# Shaping a nanobody against an Entamoeba nuclear matrix protein

The starting design is a nanobody (VHH) of 123 residues, set against a largely helical surface of a putative serine/arginine regulated nuclear matrix protein from Entamoeba. Every complex described here is a model, and every binding outcome is a prediction drawn from it rather than a measurement.

Target, possibly a single domain of the protein: MFKGTSIEQDPHFSDKREKLKKSMTFPENFYQKVDFNKVNIEVMRAWITSKIIDILEVDDDILVNTIVGFIEENGNETDPRDLEIDLEAFLGDKTNEFVEELWGLCQMGEKSKDGIPECLKKAAEEREARKRRDKEKGGYQPKYRRTERSESRERNKKK

Starting binder: QLQLVESGGGLVQAGGSLRLSCTASGFTGVMGWFRQGPGKEREFVASIIVGYGSTYYADSVKGRFTISRDNAKNTLYLQMNSLKSEDTAVYYCAANRQYKLGYWLFRGGYDYWGKGTRVTVSS

In silico complex, binder last:
Amino acid sequence: MFKGTSIEQDPHFSDKREKLKKSMTFPENFYQKVDFNKVNIEVMRAWITSKIIDILEVDDDILVNTIVGFIEENGNETDPRDLEIDLEAFLGDKTNEFVEELWGLCQMGEKSKDGIPECLKKAAEEREARKRRDKEKGGYQPKYRRTERSESRERNKKK
Amino acid sequence: QLQLVESGGGLVQAGGSLRLSCTASGFTGVMGWFRQGPGKEREFVASIIVGYGSTYYADSVKGRFTISRDNAKNTLYLQMNSLKSEDTAVYYCAANRQYKLGYWLFRGGYDYWGKGTRVTVSS
Repeated sequence: MFKGTSIEQDPHFSDKREKLKKSMTFPENFYQKVDFNKVNIEVMRAWITSKIIDILEVDDDILVNTIVGFIEENGNETDPRDLEIDLEAFLGDKTNEFVEELWGLCQMGEKSKDGIPECLKKAAEEREARKRRDKEKGGYQPKYRRTERSESRERNKKK
Repeated sequence: QLQLVESGGGLVQAGGSLRLSCTASGFTGVMGWFRQGPGKEREFVASIIVGYGSTYYADSVKGRFTISRDNAKNTLYLQMNSLKSEDTAVYYCAANRQYKLGYWLFRGGYDYWGKGTRVTVSS
């Protein structure tokens, strides 16, 4: 049953976190809650995966699962300020941009009927339209792996 | 394979140094050191994020202890300098395979524990 130190053994942790939050400047939208019941979390997982690969130049599915798990555990109480503070240990100076973009997308997904941010839907539609025009114009024969080039991701990774 | 084996404990005089080692393979999350002194609860000492290298230290050891990892040898180290009698304890290596954000990122969620190695600091 031993899992680490209790809060009683570090009684100033909450105070230190609140002092840090007060010393930082955050976008105004970080103070607006998101109803994650309205957000398509698997679309967000795919976006997070792609962005983490862009930042780290490796696929770290453990980190991706950790970020998604944080959102799932906190639900509508998810605080992007906590993400910005905690993800510094992983993303360094790219953290602020990542969390700001993530939160904006979550808010767009919340407003969408299917929980998918509209900008991601438009990007996916444009990619599909280009692929169809390329097929109609050319006679090239893409490899099957190439023709499945999409934003979808695996869902049942072991961790 | 998924085992943690500590070594390097012993008797050392106050002001001296000692390096603890923990052989551990297959861990991809956070690794850390804990200690339990006589009549005390087990307490956090230091931790490091595997692959990223970010570290965190308890206030009582900051500046005196250094945690590090040799990725090629899958070995975690704790370099302990300027040892004090208060550092006398059984030191435990701990690890997880996943991260938890928030308070517990560096301090909790350890599912794997070693058997411990004893450090005694004499005056």

Numbering is sequential along each chain and follows no antibody scheme.

The binder's third loop, CDR3, lays Y99 and L101 on the target helices, while the backbone of G102 hydrogen-bonds to target D86. From CDR2, I49 and Y52 meet target F90, and S54 meets target A89. In CDR1, T28 rests on target I62. Farther out, binder D59, R107 and D111 form salt bridges with target K16, D10 and K3, respectively.

## CDR3 along the target surface

The first step is Y99->Q. The tyrosine lies against target I62, L63, T66 and F90, and its backbone hydrogen-bonds to T66. Predicted binding is greatly reduced, and the variant cannot be placed reliably. A flexible, polar glutamine probably cannot cover this mostly hydrophobic patch as a ring does. The starting design remains the current lead.

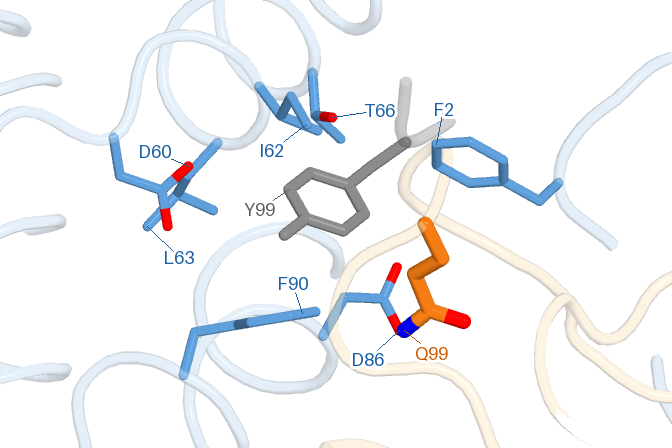
Y99->Q near target I62, L63, T66 and F90, with the old side chain gray, the new one orange and target residues blue. In every panel, a dashed line is a polar contact in that particular model; only those that persist from model to model count as bonds in the text.

The next step combines R97->Y, Y99->T, L105->H and Y110->W. Besides Y99 on its patch, L105 contacts target F90, while R97 and Y110 only graze target I62 and K3. The set is predicted to be severely damaging, and no dependable pose emerges. Losing Y99 again could be enough, though the edits cannot be separated.

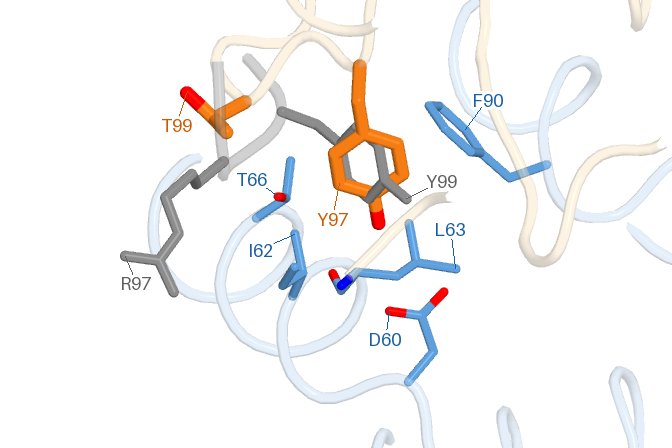
Y99->T and R97->Y beside target D60, I62, L63, T66 and F90.

Y103->L replaces a ring that rests on target F13. The modelled interface improves, and this variant becomes the current lead. The leucine makes no lasting contact, but the binder shifts: L101 reaches target F90, W104 meets target D86 and F90, and Y99 loses its backbone hydrogen bond. The benefit seems indirect, arising from better packing around F90.

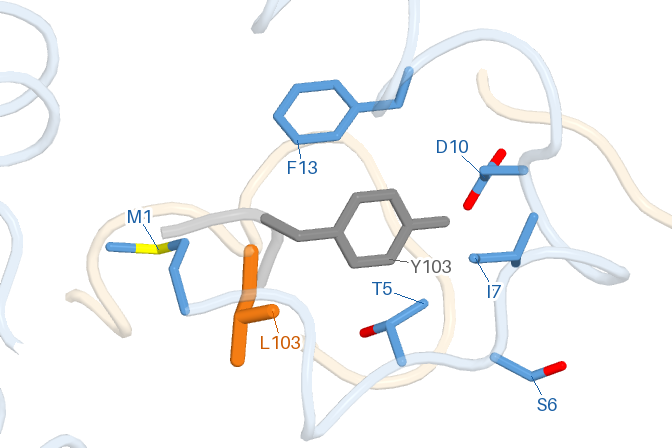
Y103->L with target I7, D10 and F13.

L101->I, L103->K, F106->Y and R107->P come together. L101 sits on target T66, F70, L87 and F90, and F106 on target D10 and F13, while the other two have no regular partner. Predicted binding is reduced. In a shifted pose, I101 gains target L83 and D86 but loses F90, and Y106 hydrogen-bonds to the backbone of target F13. Isoleucine's different branching may fit less well, but its effect is not isolated.

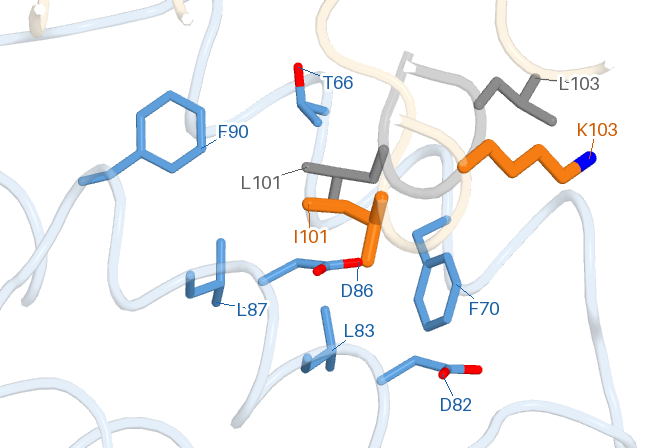
L101->I and L103->K with target T66, F70, L83, L87 and F90.

## Around target A89 and F90

I49->L alters a CDR2 side chain that leans on target F90. This is expected to hurt badly. Leucine still reaches F90, but the binder moves and its Y99 loses target L63. Side-chain shape at position 49 apparently helps set the position of the neighbouring loop.

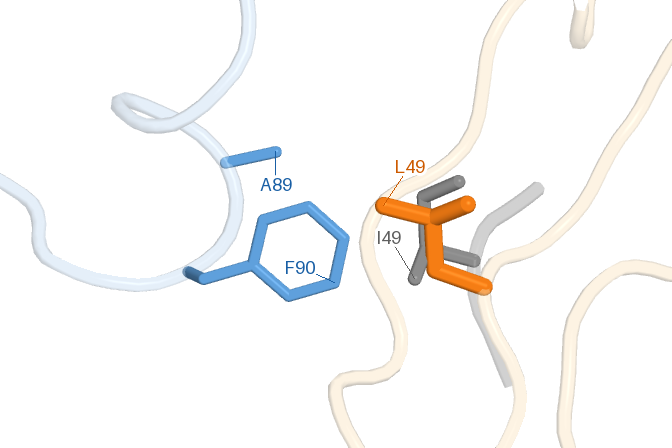
I49->L beside target A89 and F90.

L105->A shortens a CDR3 residue that, in the current lead, touches target F13. The edit is predicted to impair binding. Alanine only brushes target D86, and as the pose shifts, binder L101 and W104 both leave target F90. New contacts with target A89, I67 and F13 seem not to repay that loss.

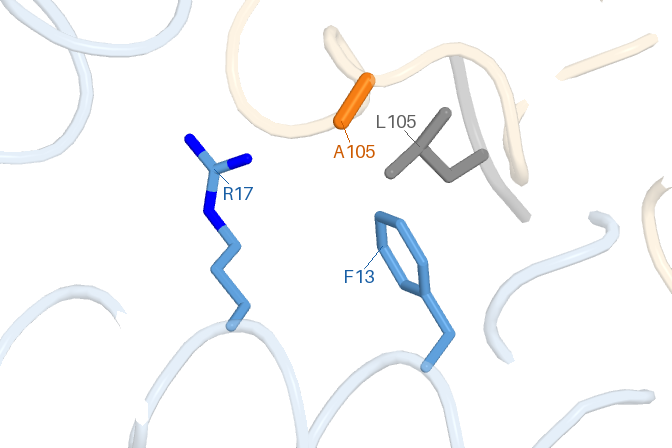
L105->A near target F13 and R17, with the old binder laid onto the new pose.

Y56->K changes a residue just past CDR2 that makes glancing contact with target A89. The modelled interface deteriorates sharply. Lysine scarcely reaches target E88, the binder shifts, and its W104 loses target D86. These small contact changes do not explain so large an effect.

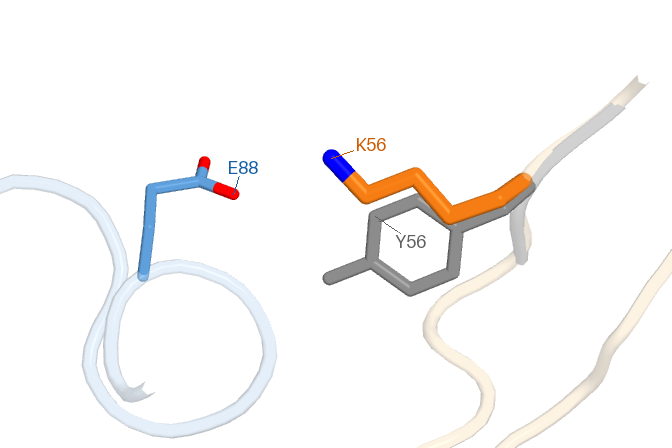
Y56->K near target E88, with the old binder superposed on the new pose.

Another step joins I49->W, Y56->V, W104->L and F106->Y. I49 contacts target F90, Y56 skims A89, W104 covers D86, A89 and F90, and F106 lies on D10 and F13. Predicted binding is strongly reduced, with no trustworthy pose to inspect. Crowding at 49 and lost aromatic surface at 56 and 104 are all plausible causes.

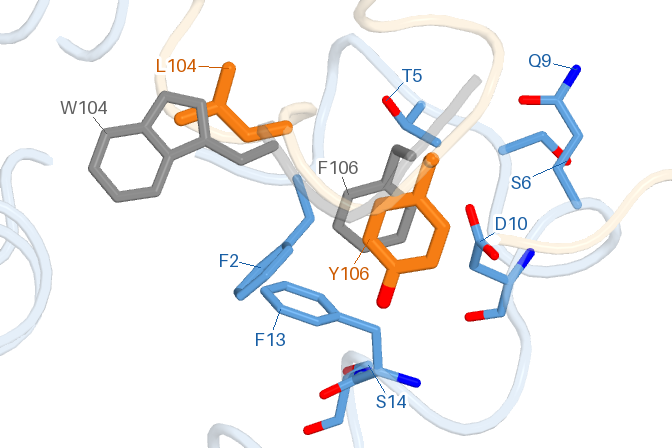
F106->Y and W104->L with target Q9, D10 and F13, the variant laid onto the earlier design's pose.

S54->M replaces a serine that sits against target A89 and hydrogen-bonds to its backbone. The edit is predicted to be highly damaging, and the model finds no convincing placement. Methionine cannot donate that bond, and its long side chain may not fit so close to the helix. The current lead still carries only Y103->L.

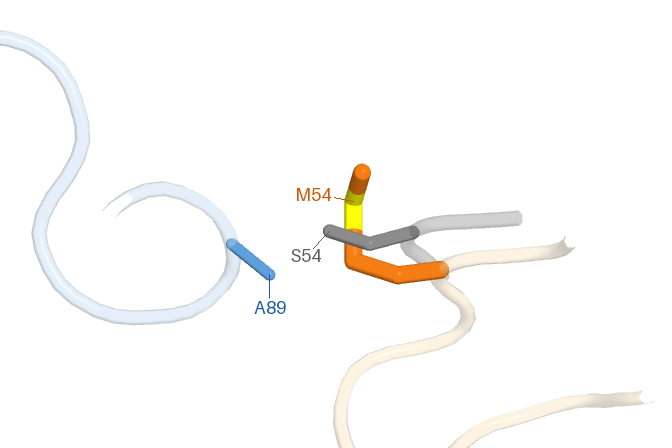
S54->M beside target A89.

## CDR1 and the flanks of CDR3

G29->L adds a side chain at a CDR1 position with no consistent target contact. Predicted binding is improved, and the edit is carried forward. L29 settles on target I62, while a shift in pose takes binder L101 off target F90. The leucine probably extends the hydrophobic cover that Y99 gives I62.

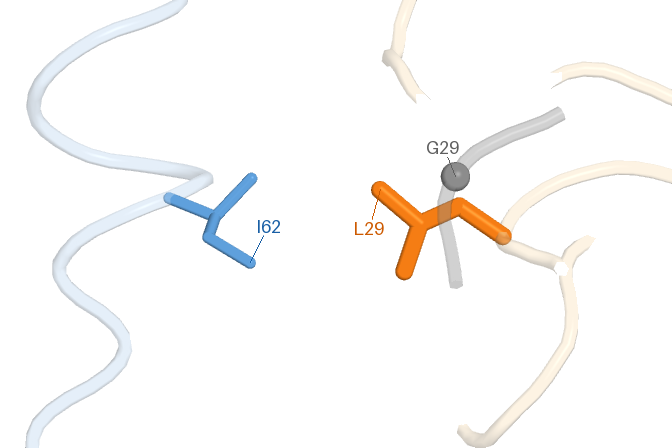
G29->L beside target I62.

R97->Q, L103->Y, W104->F and F106->S follow as a group. In the current lead's pose, L103 touches target F13 and the other three hold no stable contact. The combination is predicted to be advantageous, and all four edits are kept. The binder shifts, and only F104 of the four engages the target, at F90. That aromatic pairing may contribute, but no variant isolates it. The return of Y103 suggests that the earlier value of leucine depended on its surroundings.

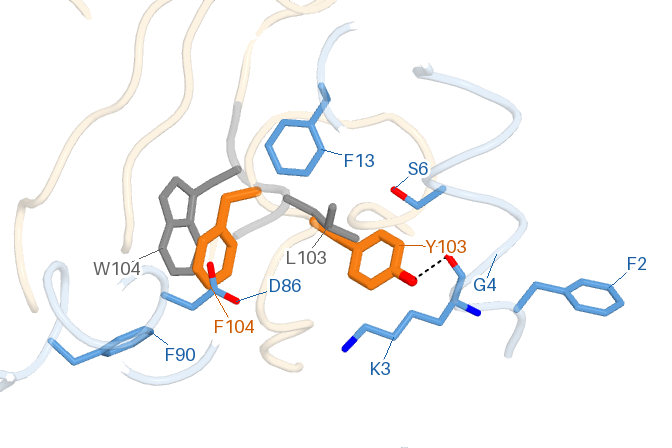
L103->Y and W104->F with target F13, D86 and F90.

## The face from target D60 to F90

I49->L is tried in this new background, where isoleucine still contacts target F90. The modelled interface deteriorates markedly. Once more leucine keeps the contact while the pose moves. The same result in two backgrounds suggests that the site needs isoleucine's β-branched shape as well as its hydrophobicity.

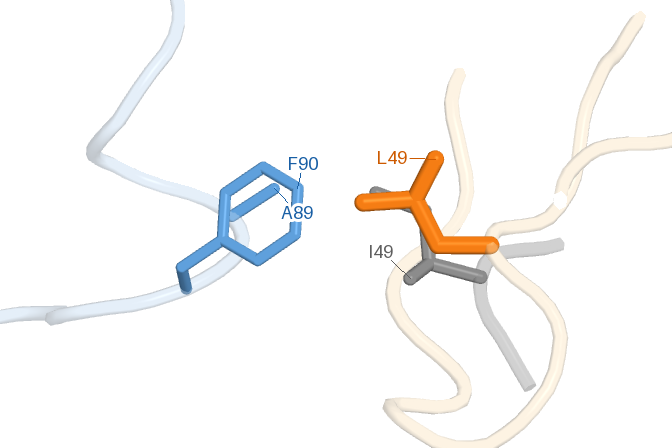
I49->L with target A89 and F90.

G51->R puts a long, charged side chain on a CDR2 position that has no regular target partner. It is predicted to impair binding severely. The arginine forms a salt bridge with target D60, and binder L101 regains target F90, so the contacts do not explain the result. The loop may need glycine's backbone freedom, or burying the charge may cost more than the bridge returns.

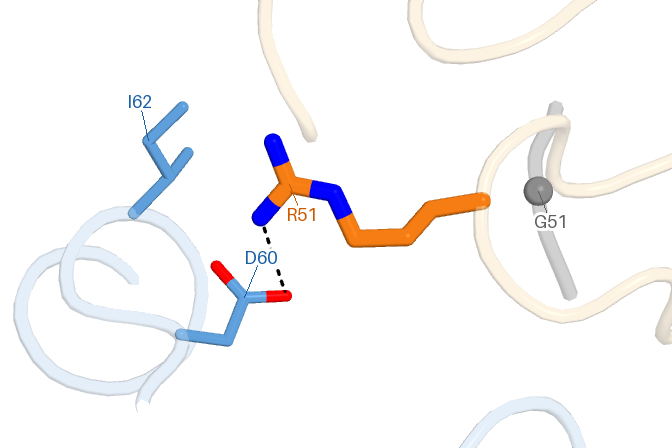
G51->R near target D60 and I62.

L101->W, Y103->L, F104->S and G108->S make up the next step. L101 nestles among target T66, F70, D86 and L87, F104 meets target F90, and the other two lack persistent contacts. Together they are expected to hurt greatly, and no reliable complex results. Tryptophan may overfill the leucine's site while serine removes a ring from F90, though neither can be singled out.

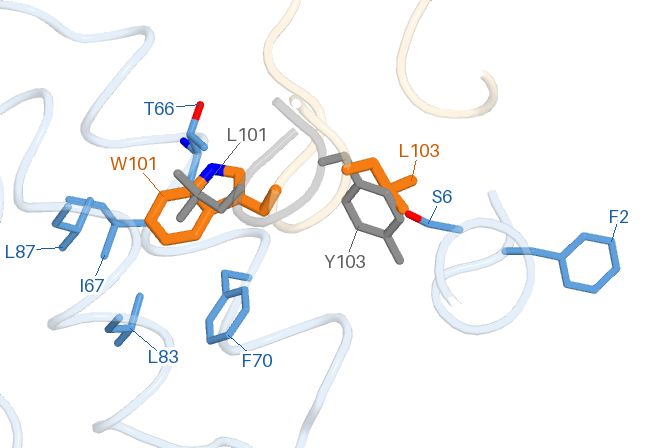
L101->W and Y103->L with target T66, F70, L83 and L87, the variant laid onto the earlier design's pose.

Y52->F removes the hydroxyl from a tyrosine that lies against target L56 and F90 and hydrogen-bonds to target D60. Predicted binding is greatly reduced. The binder adopts a different pose, with F52 on target T66, F70, L83, D86, L87 and F90, largely the site that binder L101 held. The bond to D60 probably helps fix the binder's orientation on an otherwise greasy surface.

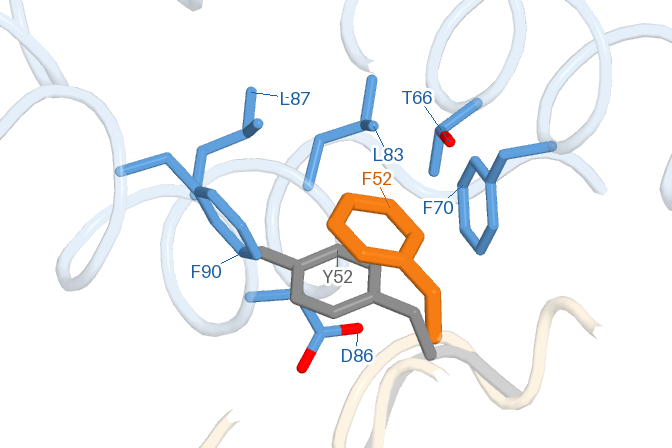
Y52->F among target T66, F70, L87 and F90, with the old binder laid onto the new pose.

## The rim near target A89 and E8

S54->V puts a compact, branched residue in place of the serine bonded to the backbone of target A89. The edit is predicted to be tolerated, with no clear gain, and is not kept. Valine stays against A89 without the bond, and binder R107 gains a backbone hydrogen bond to target E8. The serine's bond thus looks dispensable, making length the likelier problem with methionine.

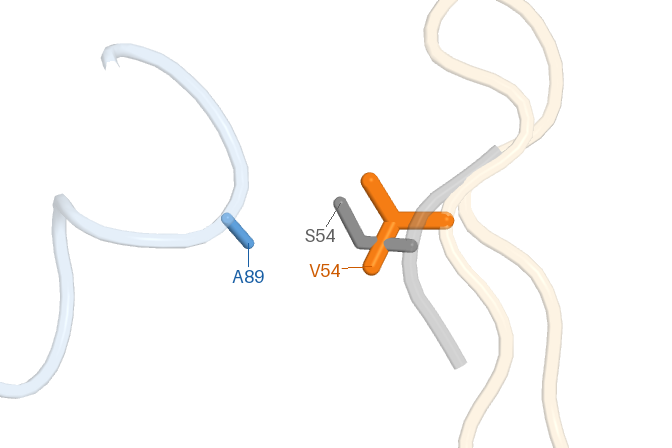
S54->V beside target A89.

R107->T changes a CDR3 arginine that no longer holds any target residue. Predicted binding is essentially unchanged, and the current lead stays. Threonine also finds no partner, so this side chain probably contributes little in the present pose.

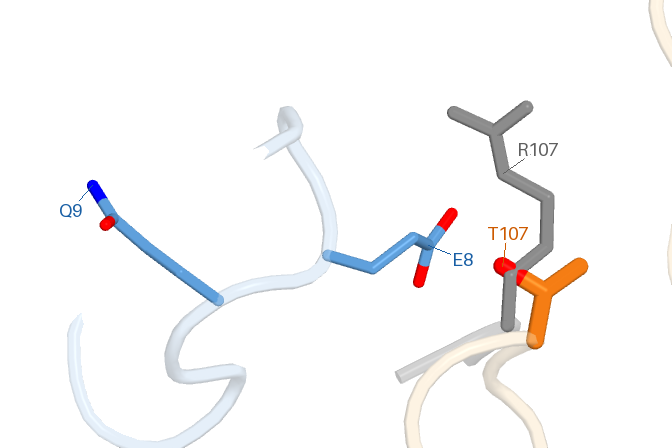
R107->T near target E8 and Q9.

## The interface as a whole

The best design overall carries G29->L, R97->Q, W104->F and F106->S, with position 103 back to its original tyrosine. Its predicted binding is greatly improved over the start, and its interface is modelled with confidence.

Final binder: QLQLVESGGGLVQAGGSLRLSCTASGFTLVMGWFRQGPGKEREFVASIIVGYGSTYYADSVKGRFTISRDNAKNTLYLQMNSLKSEDTAVYYCAANQQYKLGYFLSRGGYDYWGKGTRVTVSS

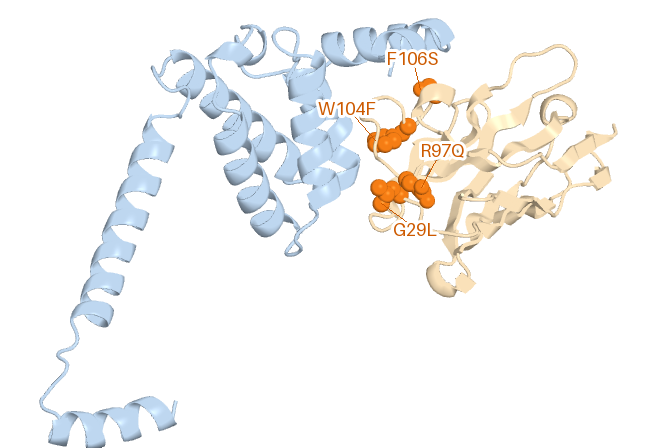
The whole final complex, with the target pale blue, the binder pale orange and the side chains that differ from the start as orange spheres.

The predictions favor a binder that covers the hydrophobic helical face around target F90. In CDR3, this means a ring at 99 across target I62, L63, T66 and F90, leucine at 101 against target T66, F70, D86 and L87, and the G102 backbone bonded to D86. Binder F104 adds a contact with F90, although its separate worth is untested, and a hydrophobic L29 helps cover I62.

In and around CDR2, they favor isoleucine at 49, glycine at 51, a tyrosine at 52 that can bond to target D60, and a compact residue at 54 with tyrosine at 56 beside target A89. Position 107 accepts arginine or threonine.

They disfavor smaller polar residues at 99, leucine at 49, phenylalanine at 52, a long side chain at 54, alanine at 105, and long positive side chains at 51 or 56, even with an acidic target residue nearby.